# Nanobody against NADH dehydrogenase subunit J: notes on the interface

## The chemical problem

This site asks one binder surface to satisfy two kinds of chemistry. Part of the target's strand surface is greasy, with two phenylalanines and a valine on offer. Right beside it lie threonines, asparagines and lysines, which prefer polar or charged partners. A binder has to cover the first without stranding the second.

The target was NAD(P)H dehydrogenase subunit J from Bacillota, possibly one domain of the full protein. The binder was a nanobody, numbered sequentially along its chain. Structures and outcomes alike were model predictions, so real binding could differ from what is described here.

Target sequence: MPGSSIPSTVIDGLKDKFPAIEVSENLTITVPEAELLSFMRELRDNPDYDFNFLTNLTAVDYPDNFTVIYNLVSFKYGYTLMAKVNLGKDEPAVSSLTSLWGSADWQEREVYDLFGIIFTGRHNLTRILLEDGFAGYPLRKDFQWVGGRE

Starting binder sequence: QVQLVESGGGLVQAGGSLRLSCAASGSIHRIAVMGWYRQAPGKERELVAAIDPGGYAIYADSVKGRFTISRDNAKNTVYLQMNSLKPEDTAVYYCNFLFQYIEGGEIQFEFYWGKGTPVTVSS

Predicted structure:
């Protein structure tokens, strides 16, 4: 089933360094938006964690917020980790992770194109699935198609 | 059921080359990371190289510049080109795949290991 669990000492160390994170019983970590980049850099750069791969970056449109979901892997240690950031729906924005993992580039573009979440601190955040000027974001729950309705 | 099958191991003289391959059969879940580990007798297993679907690869320092990892996403196969082999590279080489799938609306991960393929580098 899943890979190796992250040791509790790793989790405890992260909570010591980032006291505002929330850790669920299934070891999903919710990170404040403002701390996301520094938290992720710690995961990648600390040799005791060595999270080399961002395997998935996606979003969910909940009634009161967007949640961006990140799946990270330390292949060296066999750790897998899910991190989440909750964003308010008014001008949703979060730091880009393209400076840390190259795989973030296309995934952030897809999330932007489909949800309108802005990833700050990167180049080329343009729509890749839909034309420029397309009205709206088709995976938002308030989206309505225009011109294609019958 | 997922099965990983390695091939390409064997005996080679120092300075020689081998190409390992490992293919997954069975389940068609997404394979998020493909990699190679090795274990020499009496030593701990160590990571050699790993690669994601977009071609981003990592390597152990001891093999950088000599080994190249690649993957064929359509065939669910990973390769390890091992050049300039040294006696220190003698080990059993294991492929290791991280599968990603959705269960109950949530992303899940599972590691699968191959049986291993022996590589012997003679001086």
């Amino acid at each position: 089933m899943p890979g190796s669990s992250i040791p509790s000492t790793v989790i405890d160390g992260l909570k010591d360094k980032f006291p505002a994170i929330e850790v669920s019983e299934n070891l999903t970590i919710t990170v404040p938006e403002a701390e996301l980049l520094s938290f992720m850099r710690e995961l990648r750069d600390n040799p005791d964690y060595d999270f080399n791969f961002l395997t998935n970056l996606t979003a969910v449109d909940y009634p009161d917020n967007f949640t961006v979901i990140y799946n990270l892997v330390s292949f060296k240690y066999g750790y897998t980790l899910m991190a989440k950031v909750n964003l308010g729906k008014d001008e949703p924005a979060v730091s880009s992770l393209t400076s840390l993992w190259g795989s973030a580039d296309w995934q952030e573009r897809e999330v932007y194109d489909l949800f309108g979440i802005i990833f700050t601190g990167r180049h080329n955040l343009t729509r890749i699935l839909l034309e420029d000027g397309f009205a709206g974001y088709p995976l938002r729950k308030d989206f309505q198609w225009v011109g294609g309705r019958e | 059921q997922v099965q990983l099958v390695e091939s390409g191991g064997g005996l080679v003289q120092a300075g020689g080359s081998l190409r390992l391959s490992c293919a997954a059969s069975g389940s068609i879940h997404r394979i998020a990371v493909m990699g190679w580990y090795r274990q020499a007798p009496g030593k701990e297993r160590e990571l050699v190289a790993a690669i994601d679907p977009g071609g981003y690869a990592i390597y152990a320092d001891s093999v950088k510049g000599r080994f190249t990892i690649s993957r064929d996403n359509a065939k669910n196969t990973v390769y390890l080109q091992m050049n300039s082999l040294k006696p220190e590279d003698t080990a059993v080489y294991y492929c290791n795949f991280l599968f990603q799938y959705i269960e109950g609306g949530e992303i899940q991960f599972e590691f699968y290991w191959g049986k291993g393929t022996p590589v012997t580098v003679s001086s």

In the starting model, binder residues Val33, Ala50, Asp52, Tyr56 and Ile58 gathered around target Phe53, several of them also reaching Phe75 or Asn52. Framework residues Tyr37 and Leu47 covered target Phe75 and Lys76. CDR3 supplied the rest, running from Asn96 to Phe111. Each variant below was built on the best design so far.

## CDR3 Phe111 and the core beside it

The first variant put valine in place of Ile51 and leucine in place of Phe111. Ile51, in CDR2, made only a marginal contact with target Phe53, while Phe111 packed against target Gly3, Phe75 and Gly78. The double variant's predicted binding to the target underperformed the starting design, which stayed the best design so far. Val51 sat much as isoleucine had, but Leu111 held no lasting contact with the target. Losing the aromatic ring may have mattered, though the two mutations were not separated.

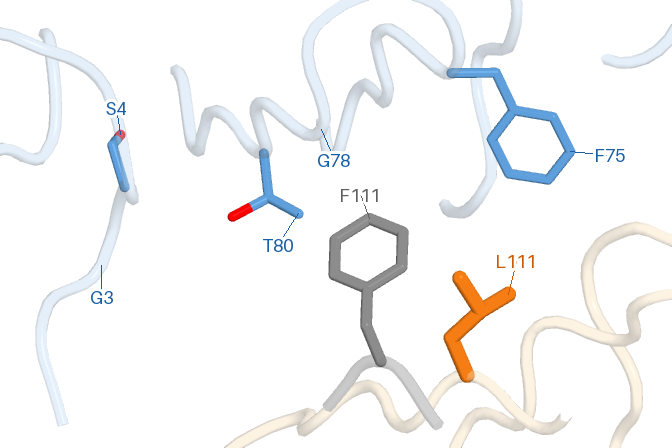
Leucine in place of binder Phe111, near target Gly3, Ser4, Phe75, Gly78 and Thr80 (old side chain gray, new one orange, target residues blue). The close-ups each come from a single predicted structure, whose polar contacts are dashed; the text counts only contacts that most of the models share.

The next variant carried valine in place of Gly35 and phenylalanine in place of Tyr101. Gly35, in CDR1, lightly brushed target Phe75; Tyr101, in CDR3, had no steady contact. The paired variant was dropped, as it was predicted to bind the target worse. The binder settled in a different position: Arg30 formed a salt bridge with target Glu110, but Ala32 left Thr55 and Tyr37 lost its hydrogen bond to the backbone of Phe75. Extra bulk at position 35 may have contributed, but the pair left that open.

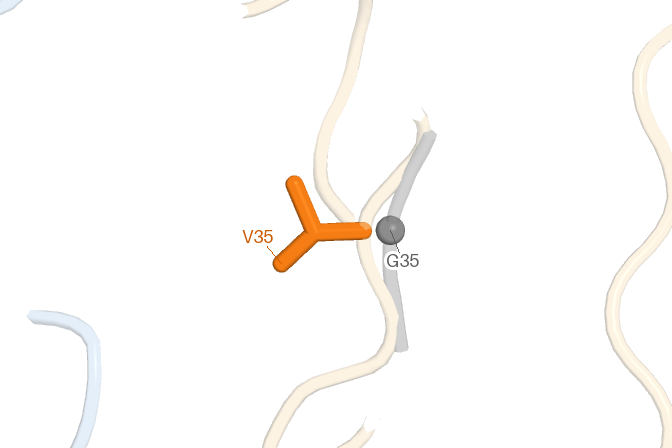
Valine in place of binder Gly35, with the old binder laid onto the new pose and no target residue close enough to be drawn.

Serine in place of Phe111 was tried alone, at the same contact with target Gly3, Phe75 and Gly78. Against the target, this was a large predicted regression from the best design so far, and it was not kept. The model gave no trustworthy placement, so new contacts cannot be read from it. A small, polar side chain probably could not replace the greasy surface of phenylalanine.

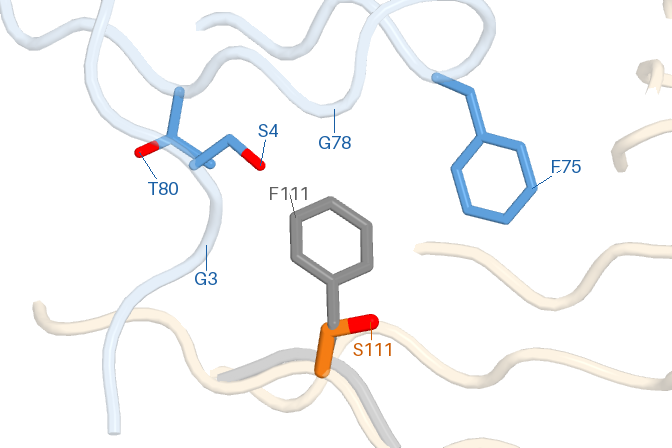
Serine in place of binder Phe111, laid onto the earlier design's pose, near target Gly3, Ser4, Phe75, Gly78 and Thr80.

Another variant combined lysine in place of Ile51 with methionine in place of Phe111. The old residues had the roles already described: a faint touch on target Phe53 and a broad contact around Phe75. For this binder, the combination was predicted to hinder binding, and it was set aside. Lys51 still only grazed Phe53, Met111 kept Phe75 but not the two glycines, and Ala32 lost Thr55. Methionine is greasy but not aromatic, which may explain part of the loss; the lysine's share is unknown.

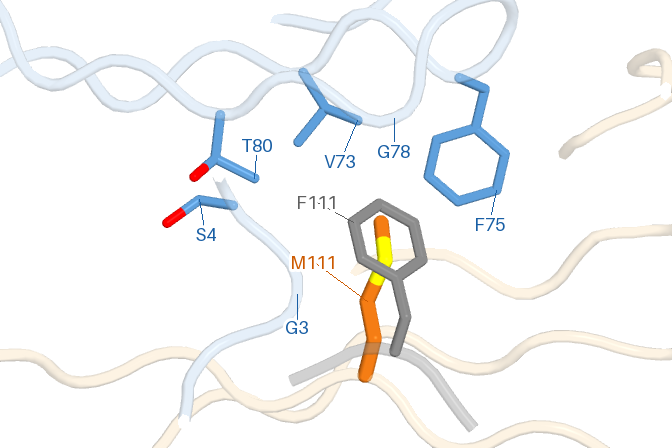
Methionine in place of binder Phe111, near target Gly3, Ser4, Val73, Phe75, Gly78 and Thr80.

Tryptophan in place of Phe111 kept an aromatic side chain at the position but made it larger. The variant's predicted binding to the target underperformed the best design so far, which was retained. The whole binder shifted, Trp111 found no steady partner, and Tyr56 moved onto target Gly102 and Ser103. The larger ring system was probably too bulky for the space phenylalanine had filled.

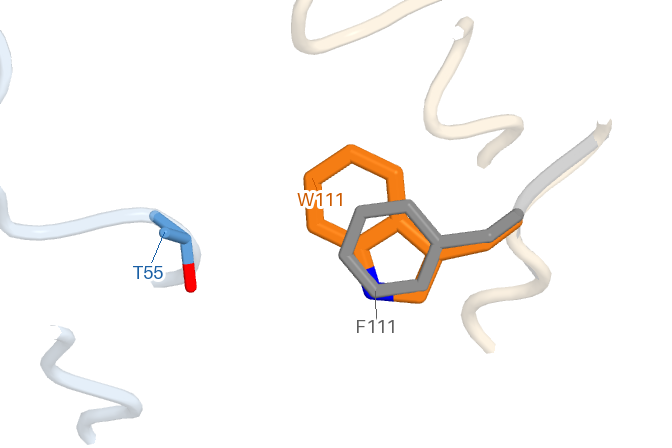
Tryptophan in place of binder Phe111, with the old binder laid onto the new pose, near target Thr55.

## Along CDR3, with one CDR2 position

The next variant had tryptophan in place of Asn96 and isoleucine in place of Glu110. Asn96 packed on target Phe75, and the binder's Glu110 made slight contact with target Met1 and Pro2. This variant was dropped, being predicted to bind the target far worse. No reliable pose came out of the model. Tryptophan's bulk is one plausible cause, but the loss of the acid cannot be excluded.

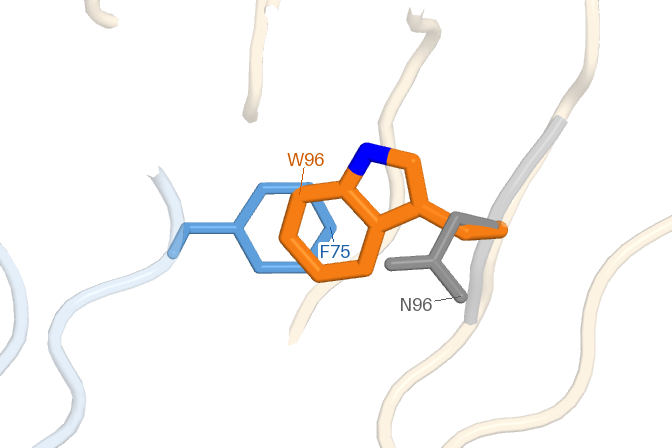
Tryptophan in place of binder Asn96, laid onto the earlier design's pose, near target Phe75.

Serine in place of Pro53, in CDR2, was paired with threonine in place of Ile102, in CDR3. Neither old residue had a steady target contact. Against the target, the pair was a predicted improvement on the best design so far, and both mutations were carried forward. The new residues did not settle against the target either, so the contacts do not explain the gain, nor is it clear which mutation mattered.

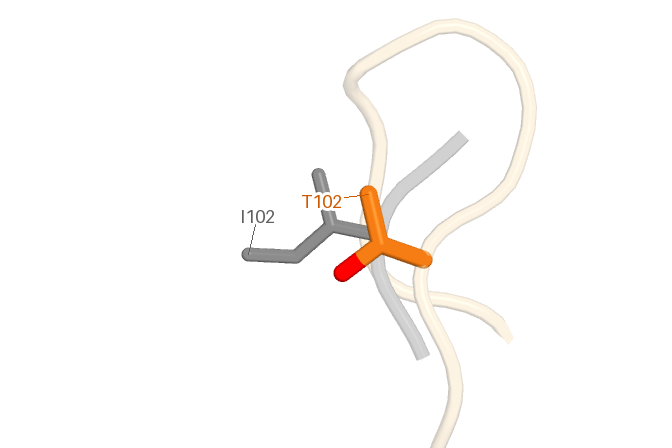
Threonine in place of binder Ile102, with no target residue close enough to be drawn.

Glutamate in place of Phe109 followed. Phe109 had packed on target Thr55, Asn71 and Thr80, a largely polar patch. For this binder, the mutation was predicted to help binding, and it was carried forward. Glu109 hydrogen-bonded to Thr55, Gln100 exchanged a hydrogen bond to Asn56 for bonds to Thr55, and the binder's Glu106 formed a salt bridge with target Lys84. A charged, polar side chain probably suited these neighbours better than an aromatic ring.

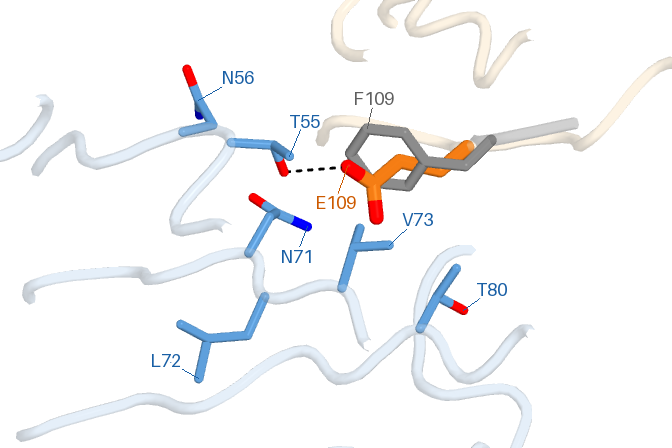
Glutamate in place of binder Phe109, near target Thr55, Asn56, Asn71, Leu72, Val73 and Thr80.

The next variant placed alanine at Asn96 and isoleucine at Leu98. Asn96 packed on target Phe75 and Leu98 on target Val73. The variant's predicted binding to the target outperformed the best design so far, so both mutations were kept. Ala96 stayed on Phe75, and Ile98 touched both Val73 and Phe75, while Gln100 lost one of its hydrogen bonds to Thr55. A more hydrophobic fit to Phe75 may account for the gain, but the two contributions were not separated.

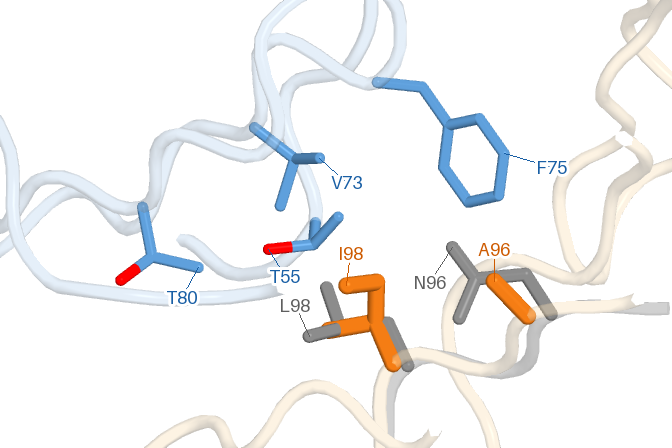
Isoleucine in place of binder Leu98 and alanine in place of Asn96, near target Thr55, Val73, Phe75 and Thr80.

## Phe111 and CDR2 Tyr56

Valine in place of Tyr56 came together with tyrosine in place of Phe111. Tyr56 packed on target Phe53, and Phe111 now covered target Pro2, Gly3, Phe75 and Gly78. The double variant was dropped, since it was predicted to bind the target far worse. Val56 hardly reached Phe53, and Tyr111 touched Pro2, Gly3 and Thr80 but no longer Phe75. Weaker cover of both target phenylalanines is a likely cause.

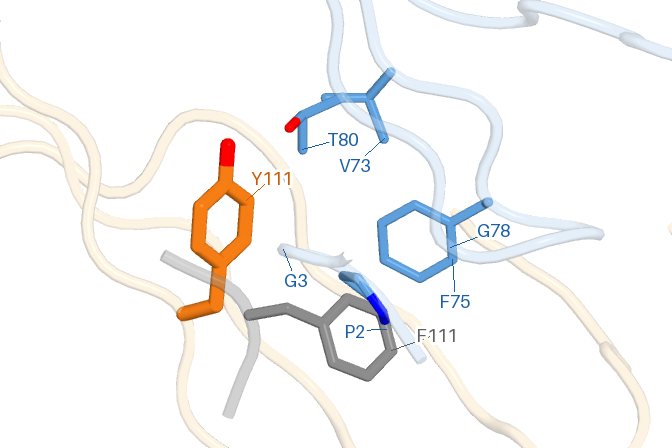
Tyrosine in place of binder Phe111, near target Pro2, Gly3, Val73, Phe75, Gly78 and Thr80.

Tyrosine in place of Phe111 was then tested alone, from the same four contacts. Against the target it was again a large predicted regression from the best design so far, and it was rejected. The binder shifted, Tyr111 kept only Pro2, and Tyr56 moved to target Gly102 and Ser103. The added hydroxyl was probably unwelcome in a greasy contact.

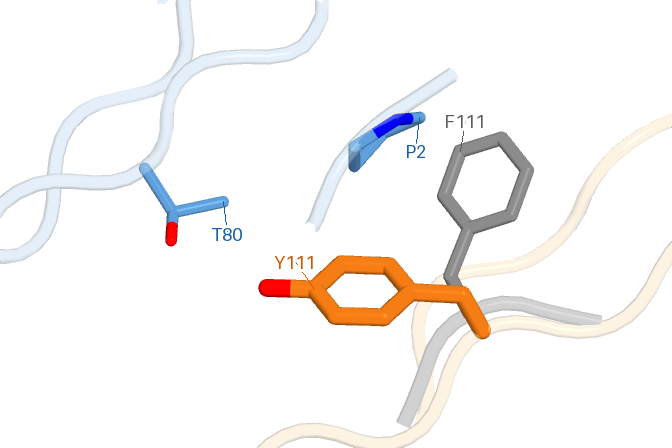
Tyrosine in place of binder Phe111, with the old binder laid onto the new pose, near target Pro2 and Thr80.

## CDR2 and CDR1 around target Phe53

Tyrosine in place of Ile58 altered a CDR2 residue that packed on target Asn52 and Phe53. For this binder, the mutation was predicted to hinder binding severely, and it was not kept. Tyr58 held Phe53 but lost Asn52, while Tyr56 came off Phe53 and Leu47 off Lys76. The larger side chain probably crowded its neighbours.

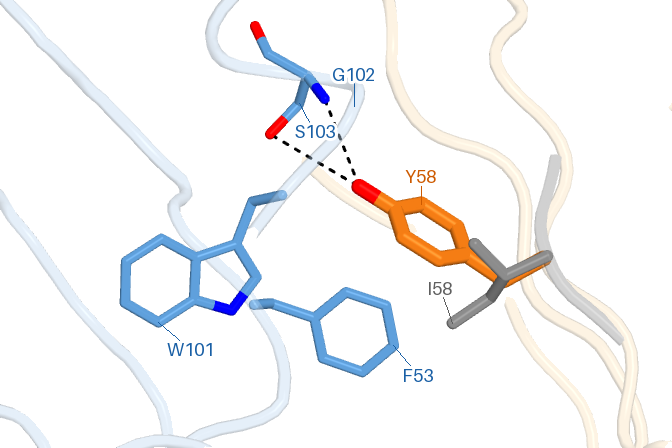
Tyrosine in place of binder Ile58, with the old binder laid onto the new pose, near target Phe53, Trp101, Gly102 and Ser103.

The next variant joined threonine in place of Val33 with arginine in place of Tyr56. Val33, in CDR1, packed on target Phe53 and Phe75; Tyr56 packed on Phe53. The variant's predicted binding to the target fell far short of the best design so far, which remained in place. Thr33 kept both contacts, whereas Arg56 scarcely met Phe53. Swapping an aromatic ring for a charged chain may have cost the most, though threonine's part was not isolated.

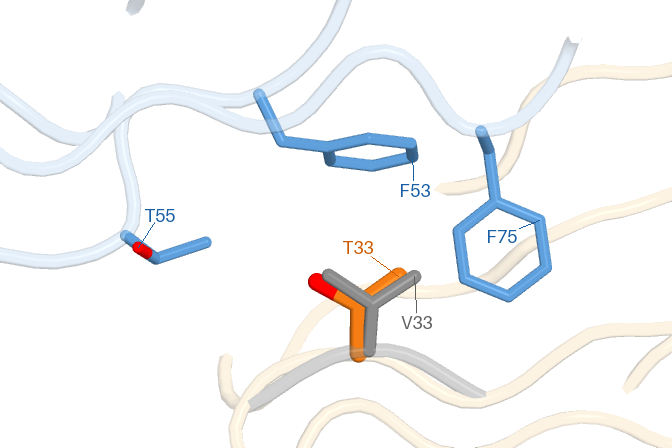
Threonine in place of binder Val33, near target Phe53, Thr55 and Phe75.

## CDR3 Ile107 and CDR1 Gly35

Arginine in place of Ile107 was combined with leucine in place of Phe111. Ile107 packed on target Asn56 and Asn71, with its backbone hydrogen-bonded to Asn71; Phe111 held its four contacts. This variant showed no predicted gain and no real loss, so the best design so far was left unchanged. Arg107 kept Asn56 and the backbone bond, Leu111 only skimmed Phe75 and Gly78, and Gln108 packed on Pro2. Those retained and added contacts may have offset the weaker one at position 111.

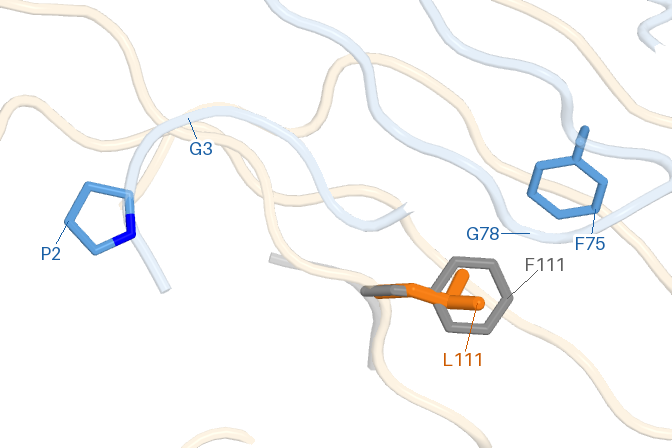
Leucine in place of binder Phe111, near target Pro2, Gly3, Phe75 and Gly78.

Valine in place of Gly35 was also tried by itself, where glycine only brushed target Phe75. Against the target, it was a predicted regression from the best design so far, and it was dropped. Val35 did pack on Phe75, and Asp52 gained a hydrogen bond to target Trp106, but Val33 came away from Phe75, Ala32 from Thr55 and Leu47 from Lys76. The added bulk probably displaced neighbours that had been better placed.

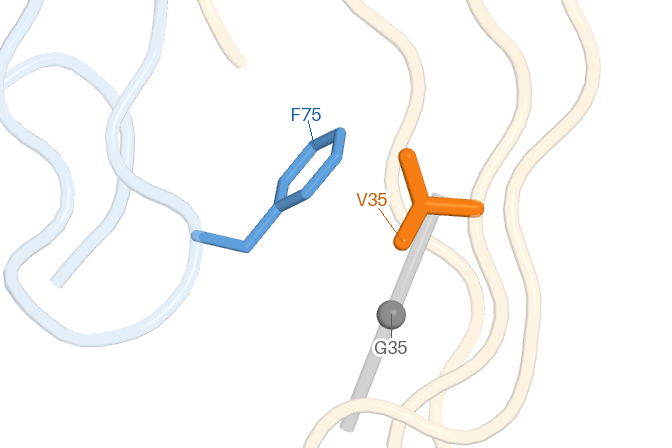
Valine in place of binder Gly35, near target Phe75.

## The overall best design

The overall best was the variant that introduced Ala96 and Ile98, which also carried Ser53, Thr102 and Glu109. It was predicted to bind far better than the starting design, with a confidently modelled interface.

Final binder sequence: QVQLVESGGGLVQAGGSLRLSCAASGSIHRIAVMGWYRQAPGKERELVAAIDSGGYAIYADSVKGRFTISRDNAKNTVYLQMNSLKPEDTAVYYCAFIFQYTEGGEIQEEFYWGKGTPVTVSS

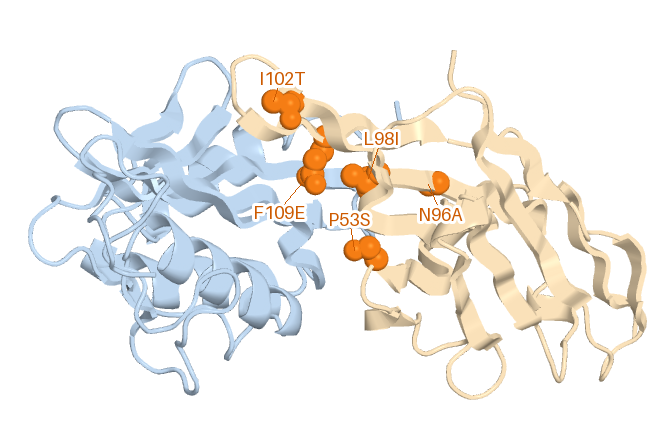
The whole final complex, with the target in pale blue, the binder in pale orange and the side chains that differ from the start as orange spheres.

## What this target wants from a binder

The predictions favor an aromatic, purely hydrophobic side chain at position 111, set against target Phe75 and its neighbours. Serine, tryptophan and tyrosine each lost ground alone. Methionine and leucine did no better in combinations, although leucine beside Arg107 came out level.

Around target Phe53, they favor keeping Ile58, since tyrosine there was costly. Tyr56 also looks worth keeping, with less certainty, because valine and arginine were tested only alongside other mutations. Position 35 should stay small: valine lost both alone and in a pair.

Toward target Thr55 and Lys84, the predictions favor polar and acidic groups, with Glu109 the clearest case and Glu106 supporting it. Small or branched hydrophobic residues at 96 and 98 suited Phe75 and Val73 as a pair, while tryptophan at 96 is a risk that was never tested alone. The benefit of Ser53 with Thr102 remains unexplained by contacts. In short, a binder here should keep its greasy core snug, match the polar edge with polar groups, and avoid bulk that pushes neighbours out of place.